Side-chain changes in a minibinder against a Bacillota alkyl sulfatase dimerisation domain

The surface that the binder covers on its target, the dimerisation region of an alkyl sulfatase from Bacillota, is mostly helical. Hydrophobic side chains near the N-terminus lie at one side, an aromatic loop and its neighboring helices fill the middle, and a C-terminal helix offers more rings among charged residues. Nothing here was measured in a lab: the structures are predicted, and each effect is judged from the computed interface.

Target sequence: MSNFRDAIKYVLTETLKGMNKGLTIDELASIVKLPDELAKLPYLGEFYGTVAWTVRSIYNGYLGWFDGNPTNLNKLPPKKHAEKMLDLIGSEEQTITAIKKALEKQEAQWAVELCDLLISAEREFNIGKQLKAEGLMALSKLETSANGRHYYIAYAKELLED

Starting binder, 94 residues: HHFLYKEGMTPKEMFDEMEEELEEVYDEFEEEYKDDDSEEIKEIRENYAKFLDEQKEMVESGEVLKEELYVPYLILYNNLRMLIKFMRQRKRLR

Predicted structure:
Amino acid sequence: MSNFRDAIKYVLTETLKGMNKGLTIDELASIVKLPDELAKLPYLGEFYGTVAWTVRSIYNGYLGWFDGNPTNLNKLPPKKHAEKMLDLIGSEEQTITAIKKALEKQEAQWAVELCDLLISAEREFNIGKQLKAEGLMALSKLETSANGRHYYIAYAKELLED
Amino acid sequence: HHFLYKEGMTPKEMFDEMEEELEEVYDEFEEEYKDDDSEEIKEIRENYAKFLDEQKEMVESGEVLKEELYVPYLILYNNLRMLIKFMRQRKRLR
Repeated sequence: MSNFRDAIKYVLTETLKGMNKGLTIDELASIVKLPDELAKLPYLGEFYGTVAWTVRSIYNGYLGWFDGNPTNLNKLPPKKHAEKMLDLIGSEEQTITAIKKALEKQEAQWAVELCDLLISAEREFNIGKQLKAEGLMALSKLETSANGRHYYIAYAKELLED
Repeated sequence: HHFLYKEGMTPKEMFDEMEEELEEVYDEFEEEYKDDDSEEIKEIRENYAKFLDEQKEMVESGEVLKEELYVPYLILYNNLRMLIKFMRQRKRLR
């Protein structure tokens, strides 16, 4: 109980400090970590896997959806953004090559982000879905949160059914 | 996102309100996931029960700060809302 209490108090305190300094939600979620001695406790493994989500939840509970970066006020629709990104990369083939390299390097999060360019732009989206399912399954094997594993596995299965 | 703690609430009053809110969202989660017997969903159900028991023990100890109740509530409530939203987005009609 004291270790659980210490972990929750730490996450709340660090999140509120960052909010008061004007950090964005993405900045906060990337830097707030449990101390190593708390992160090693077996029953905290579930919560440690969701610390970033916890930070985001605290932030949204106090401040709402806008993260303070005006770029995010009116983002391009996902399809249009993906089309522009694919054009910058050069081709769908180059994008597929980059995805496969990311998977080989065990950079599955990067791989699934690149897959979403293909899927959202509706270009080579079947191979994009297949590679995304592969990346999501790889992420699920690293995920300590049952919620996270469910999201990865369930979504990956649906991608392959389509 | 719905519950904001108020000045003057005791930890027990906070827990009672948060427990009521959690029970409502948990019932909604079970309605969406009642036919899901996956290992992950079974673990989520077990964690919910364990979470409430641990929170109740903290309140009964008399040594809990209100922030120590609020953060775990926010985590669980939002995680359940996320699971519900995820299932509804995956369903076309159910």

The binder meets this surface mainly through its second and third helices. On helix 2, E40, I41, E43 and I44 sit by target A146, N147, R149 and H150, and F51 meets target F47. Helix 3 runs from the target's N-terminal patch, past its T54 and S57, to its Y151 and Y155. Each trial is made on the best design so far, the incumbent, and compared with it.

Trial 1 makes P72A/N78D, and the design ranks higher than the start. Both positions are in helix 3. P72 lies against target F4 and I8, whereas alanine only grazes I8, and binder M58 also loses its contact with F4. D78 keeps the hydrogen bond that N78 makes to target S57 and rests more closely against that serine. Alanine generally suits a helix better than proline, which could outweigh the lost packing, but the aspartate may also contribute, and the trial does not separate them. Both changes are carried forward.

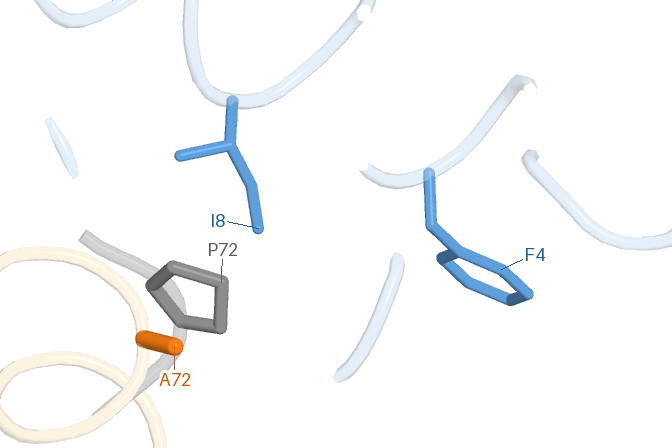
Binder P72A beside target F4 and I8, with the old side chain in gray, the new one in orange and target residues in blue. In every panel, a dashed line is a polar contact in that particular model; some don't hold up in repeat predictions, and the text doesn't count them.

Trial 2, D16E/Q89R, ranks about level with the incumbent. Position 16 in helix 1 and position 89 in helix 3 have no lasting contact with the target before or after, so neither the longer acid nor the added positive charge finds a partner there. Binder R90 stops leaning on target Y155, at no evident cost. Neither change is kept.

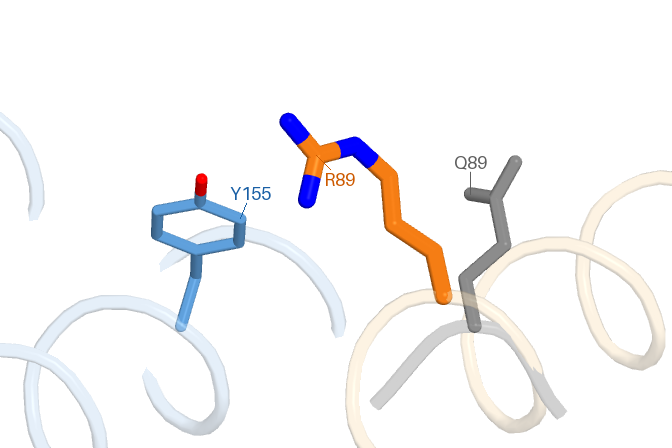
Binder Q89R, shown with target Y155.

In trial 3, H2L/E40F underperforms in silico. Position 2, in the binder's opening loop, stays clear of the target. E40 in helix 2 lies along target R149 and H150, while phenylalanine keeps H150 but trades R149 for A146 and N147. Around it, binder Y33 and I41 lose their packing against H150, and E43 loses its own against A146. New contacts form farther away, between binder E54 and target M1 and from binder Y70 and L74 to target G61. A bulky ring probably disturbs the cluster around H150 while removing an acid from beside an arginine, although H2L cannot be excluded. The incumbent stays.

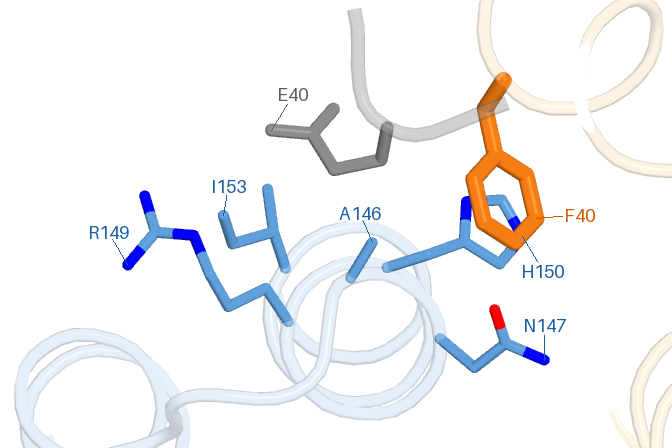
Binder E40F among target A146, N147, R149, H150 and I153.

Trial 4 introduces V64S, and the modelled interaction is essentially unchanged. V64, in the loop before helix 3, just brushes target R5, and the smaller, polar serine has no persistent target contact. In this design that marginal touch appears dispensable. Valine is retained.

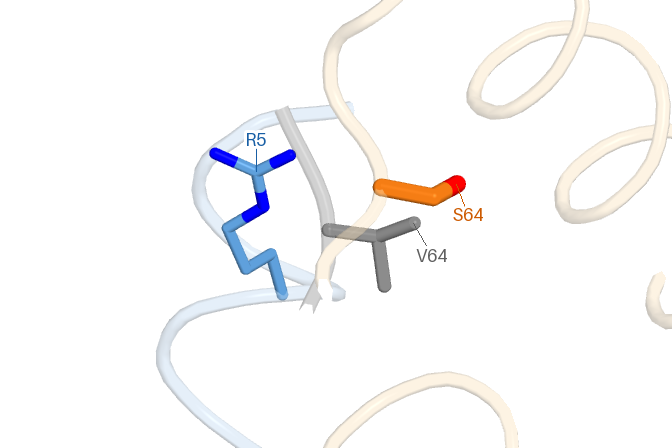
Binder V64S near target R5.

With Y48F, trial 5 is computed to be neutral. This helix 2 residue rests against a target tyrosine that happens to share its number, Y48, and phenylalanine does the same. The contact therefore seems to depend on the ring, with little need for the binder's hydroxyl. Binder R90 again slips off target Y155, and the change is not adopted.

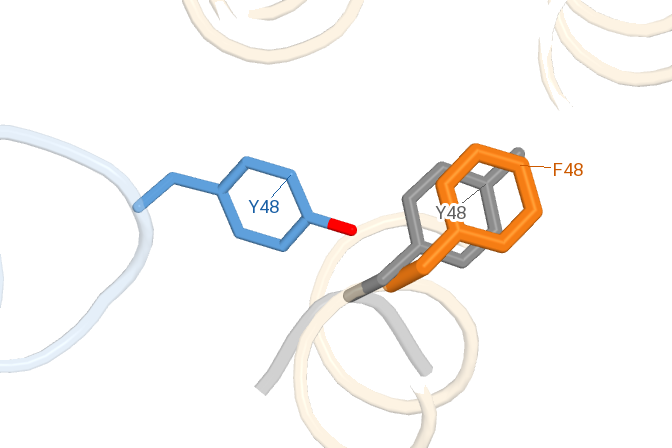
Binder Y48F next to the target's own Y48.

Trial 6 makes E54G, and the modelled interaction gets stronger. In the incumbent, E54 of helix 2 presses against target F4. Glycine hardly reaches that ring, but binder M58 now settles against it. A plausible reading is that removing a charged side chain from beside a hydrophobic patch lets methionine, a better chemical match, cover it. This would have to offset glycine's usual cost to helix stability. E54G joins P72A/N78D in the new incumbent.

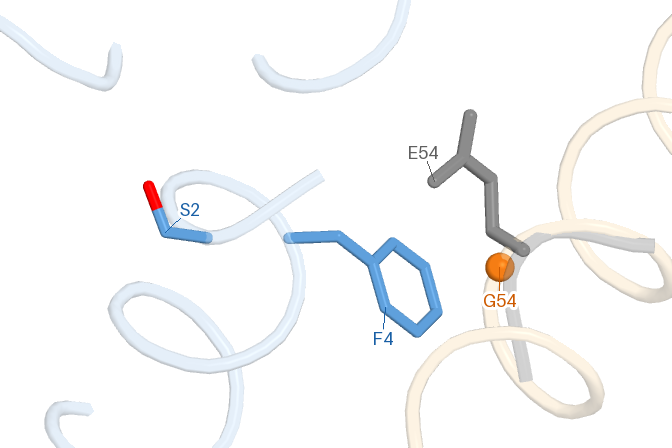
Binder E54G with target S2 and F4.

Trial 7 combines V64S/Q89R and ranks lower. Serine gives up the faint contact of V64 with target R5, and position 89 remains without a partner. The other differences lie away from the changed residues: binder M58 moves from target F4 to M1, binder F51 parts from target Y48, and binder R90 leaves target Y155. Losing hydrophobic packing could explain the result, though this pair alone cannot show which change is responsible. Both are dropped.

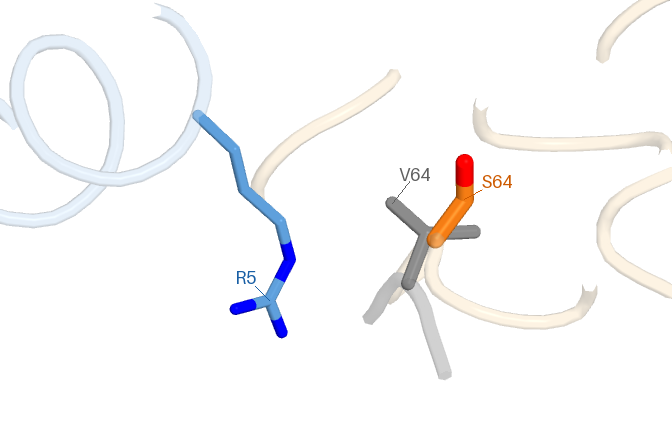
The V64S change of the binder pair V64S/Q89R, with target R5.

Trial 8 applies V64S alone, which is computed to be unfavorable. Along with the light touch on target R5, the contacts of binder M58 with target F4 and binder F51 with target Y48 disappear again, so Q89R is not needed for those losses. The same change is neutral in trial 4, before E54G. Valine may help hold M58 in the arrangement it adopts once position 54 is glycine, in which case its value depends on its neighbors. V64 stays.

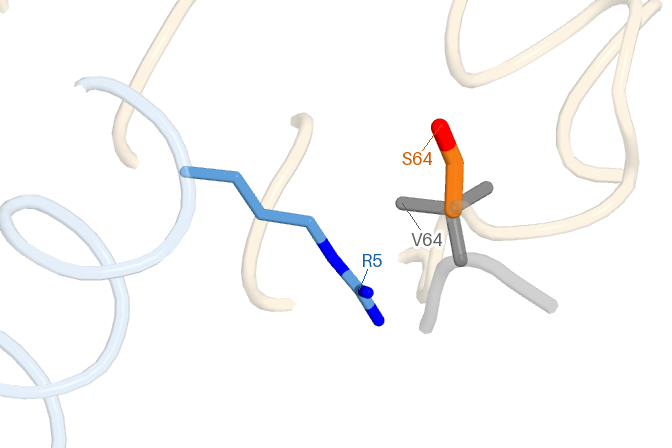
Binder V64S as a single change, with target R5.

E7P, in trial 9, leaves the ranking about where it is. Neither glutamate nor proline engages the target from this position in the opening loop, and a loop can often accommodate proline's restricted backbone. The contact between binder R90 and target Y155 lapses without apparent consequence. The incumbent is kept.

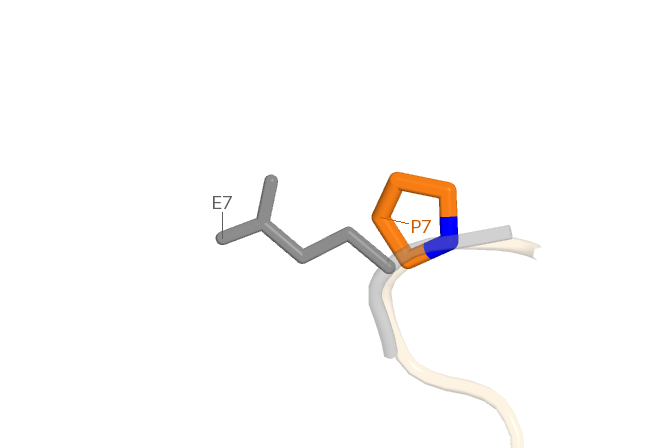
Binder E7P, with no target residue near enough to be drawn.

Trial 10 makes E40D and performs on a par with the incumbent in silico. The shorter acid still lies against target R149 and H150, and it adds a salt bridge to R149. That bridge brings no clear benefit, perhaps because surface charges are already well served by water. Unlike the design carrying F40, this one preserves the surrounding contacts with H150, which suggests that either acid fits here. E40 remains.

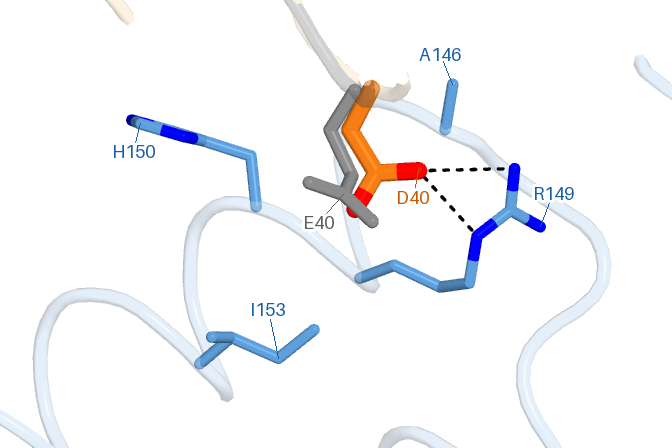
Binder E40D among target A146, R149, H150 and I153.

In trial 11, F51W/N79Y makes the modelled interaction weaker. F51 in helix 2 nests among target F4, Y43, F47 and Y48. Tryptophan keeps F4 and F47 and reaches I8, but loses both tyrosines. N79 in helix 3 lies against target Y48 and hydrogen bonds to its backbone. Tyrosine instead bonds to the backbone of target T50 and to T54, and touches T50 and W53. Binder I44 and Y48 also lose hold of target Y48, and binder L74 comes off target S57.

The new contacts thus come with a broad retreat from target Y48. Two larger side chains may be too much for this closely fitted center, although their separate effects are unknown. Neither is carried forward.

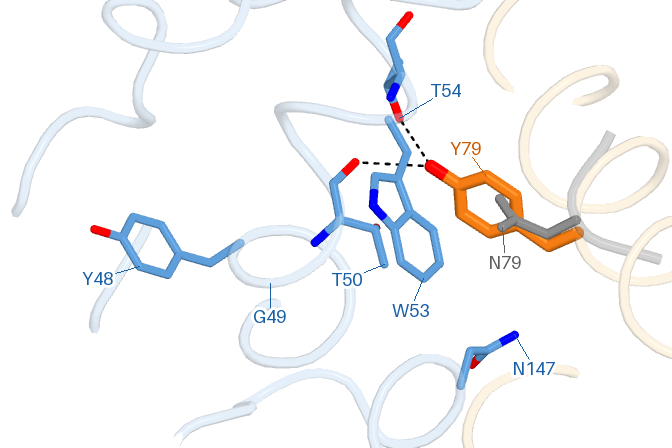
Binder N79Y with target Y48, G49, T50, W53, T54 and N147.

Trial 12, R90Q, has no clear computed effect. Near the end of helix 3, arginine lies against target Y155 and E158 and forms a salt bridge with the latter. Glutamine touches both but cannot pair charges, while binder E40 gains a contact with target I153. The salt bridge at this edge appears to be optional. The incumbent keeps R90.

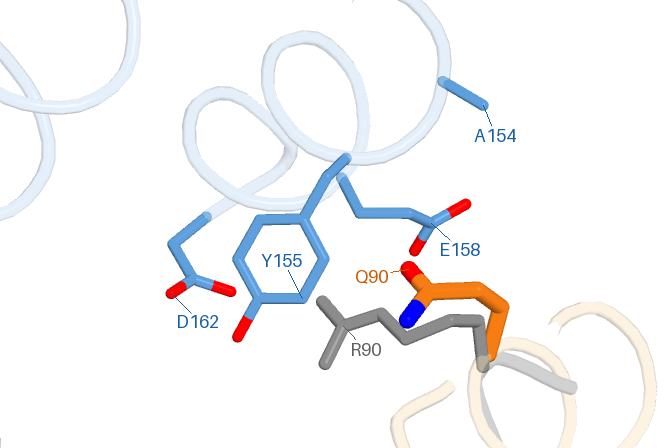
Binder R90Q beside target A154, Y155, E158 and D162.

Trial 13 brings in I75V, and the design ranks much the same. I75 of helix 3 contacts target F47 and T54. Valine, one carbon smaller, retains both and also meets target Y48, while binder A72 closes in on target I8. Small adjustments seem to make up for the lost volume, so either branched hydrophobic residue serves. The change is set aside.

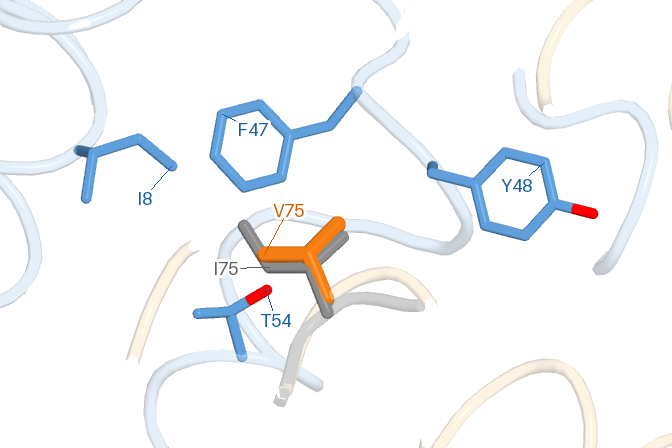
Binder I75V among target I8, F47, Y48 and T54.

In trial 14, Y5P neither outperforms nor underperforms in silico. Position 5 belongs to the binder's opening loop and forms no stable target contact with either side chain. Even this substantial chemical change leaves the interface contacts as they are, and Y5 is retained.

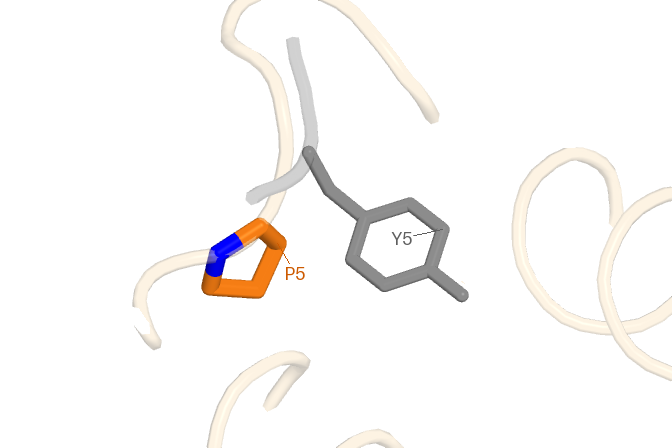
Binder Y5P, with no target residue within drawing range.

Trial 15 makes E67L, and the modelled interaction holds steady. At the start of helix 3, glutamate only skims target L12, whereas leucine sits against both L12 and Y62 of the target. A nonpolar side chain looks well matched to these neighbors, and the contacts do not explain why it brings no gain. E67 stays.

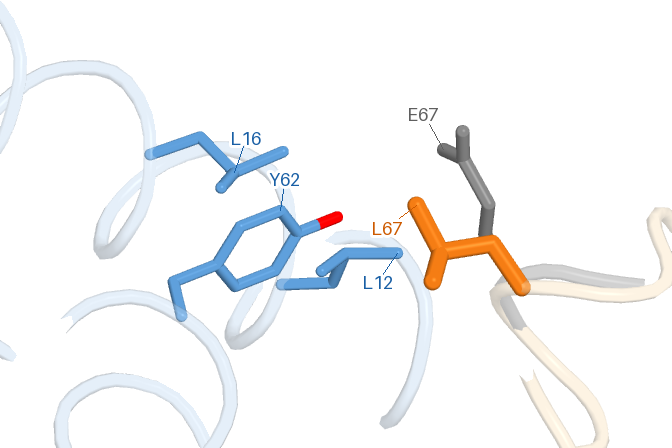
Binder E67L with target L12, L16 and Y62.

D78S, in trial 16, is computed to make little difference. Serine loses the aspartate's hydrogen bond to target S57 and scarcely reaches that residue. Elsewhere, binder K50 meets target Y43 and binder A72 meets target I8. Either the hydrogen bond is worth little or these contacts compensate. The result hints that P72A matters more than N78D in trial 1, but does not establish it. D78 is kept.

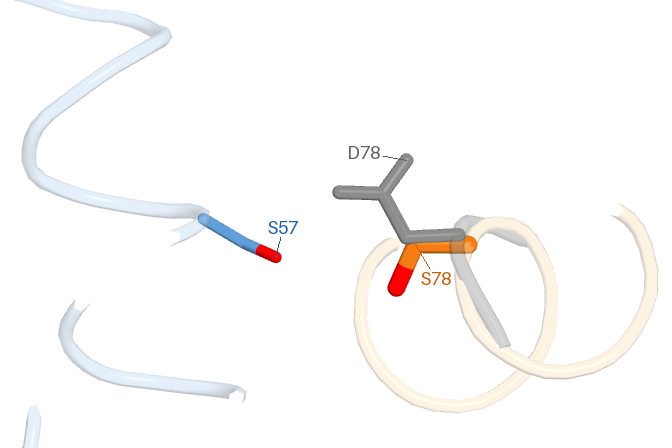
Binder D78S next to target S57.

Trial 17 pairs Q55M/Q89R and ranks alongside the incumbent. Methionine at position 55 in helix 2 makes only the same glancing contact with target F4 as glutamine, so its hydrophobicity apparently goes unused. R89 again finds no target partner. Binder K50 gains a contact with target Y43, and binder R90 loses one with target Y155. Neither change is adopted.

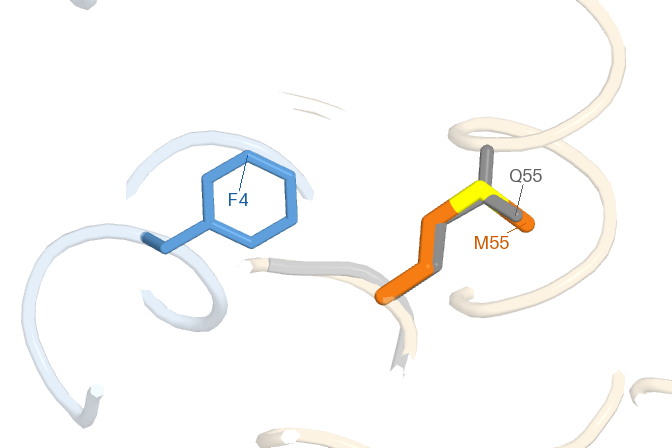
Binder Q55M near target F4.

The best design overall is the one from trial 6, carrying P72A/N78D and E54G. It ranks higher than the start, and its interface is predicted with confidence.

Final sequence: HHFLYKEGMTPKEMFDEMEEELEEVYDEFEEEYKDDDSEEIKEIRENYAKFLDGQKEMVESGEVLKEELYVAYLILYDNLRMLIKFMRQRKRLR

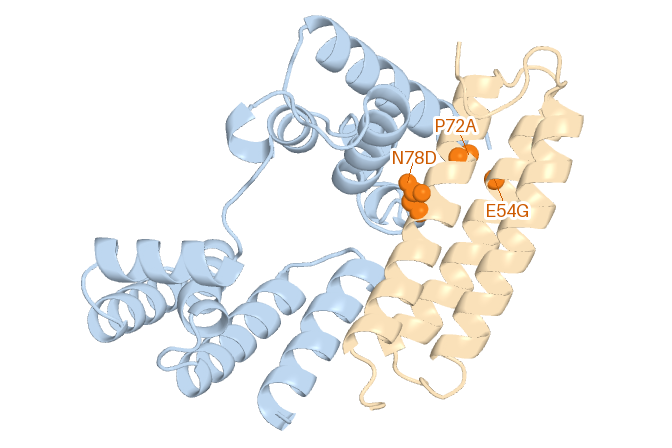
The whole final complex, with the target in pale blue, the binder in pale orange and the side chains that differ from the start as orange spheres.

The predictions favor a binder that closely surrounds the target's F47 and Y48. Binder I44, N47, Y48, F51, L76 and N79 all touch target Y48, with N79 also bonding to its backbone, while F51 and I75 cover target F47. Tyrosine or phenylalanine serves at binder position 48, and isoleucine or valine at 75. Enlarging F51 and N79 together is best avoided.

At the target's N-terminal patch, the predictions favor nonpolar cover, with binder M58 on target F4 and binder V71 on target I8 and L12. The preferred design has glycine at 54 and alanine at 72, the latter introduced together with D78. With G54 present, V64 is worth keeping despite its minimal target contact, since serine there weakens predicted binding.

On the C-terminal side, binder Y33, E40 and I41 gather around target H150, and binder M82, L83 and F86 supply hydrophobic contact with target Y151. Either acid suits position 40, while a bulky ring there is suspect. The salt bridge from binder R90 and the hydrogen bond from binder D78 each appear replaceable, and changes to residues out of the target's reach bring no predicted gain. Overall, the predictions favor keeping the packing around target F4, Y48 and H150 intact over adding contacts at the rim.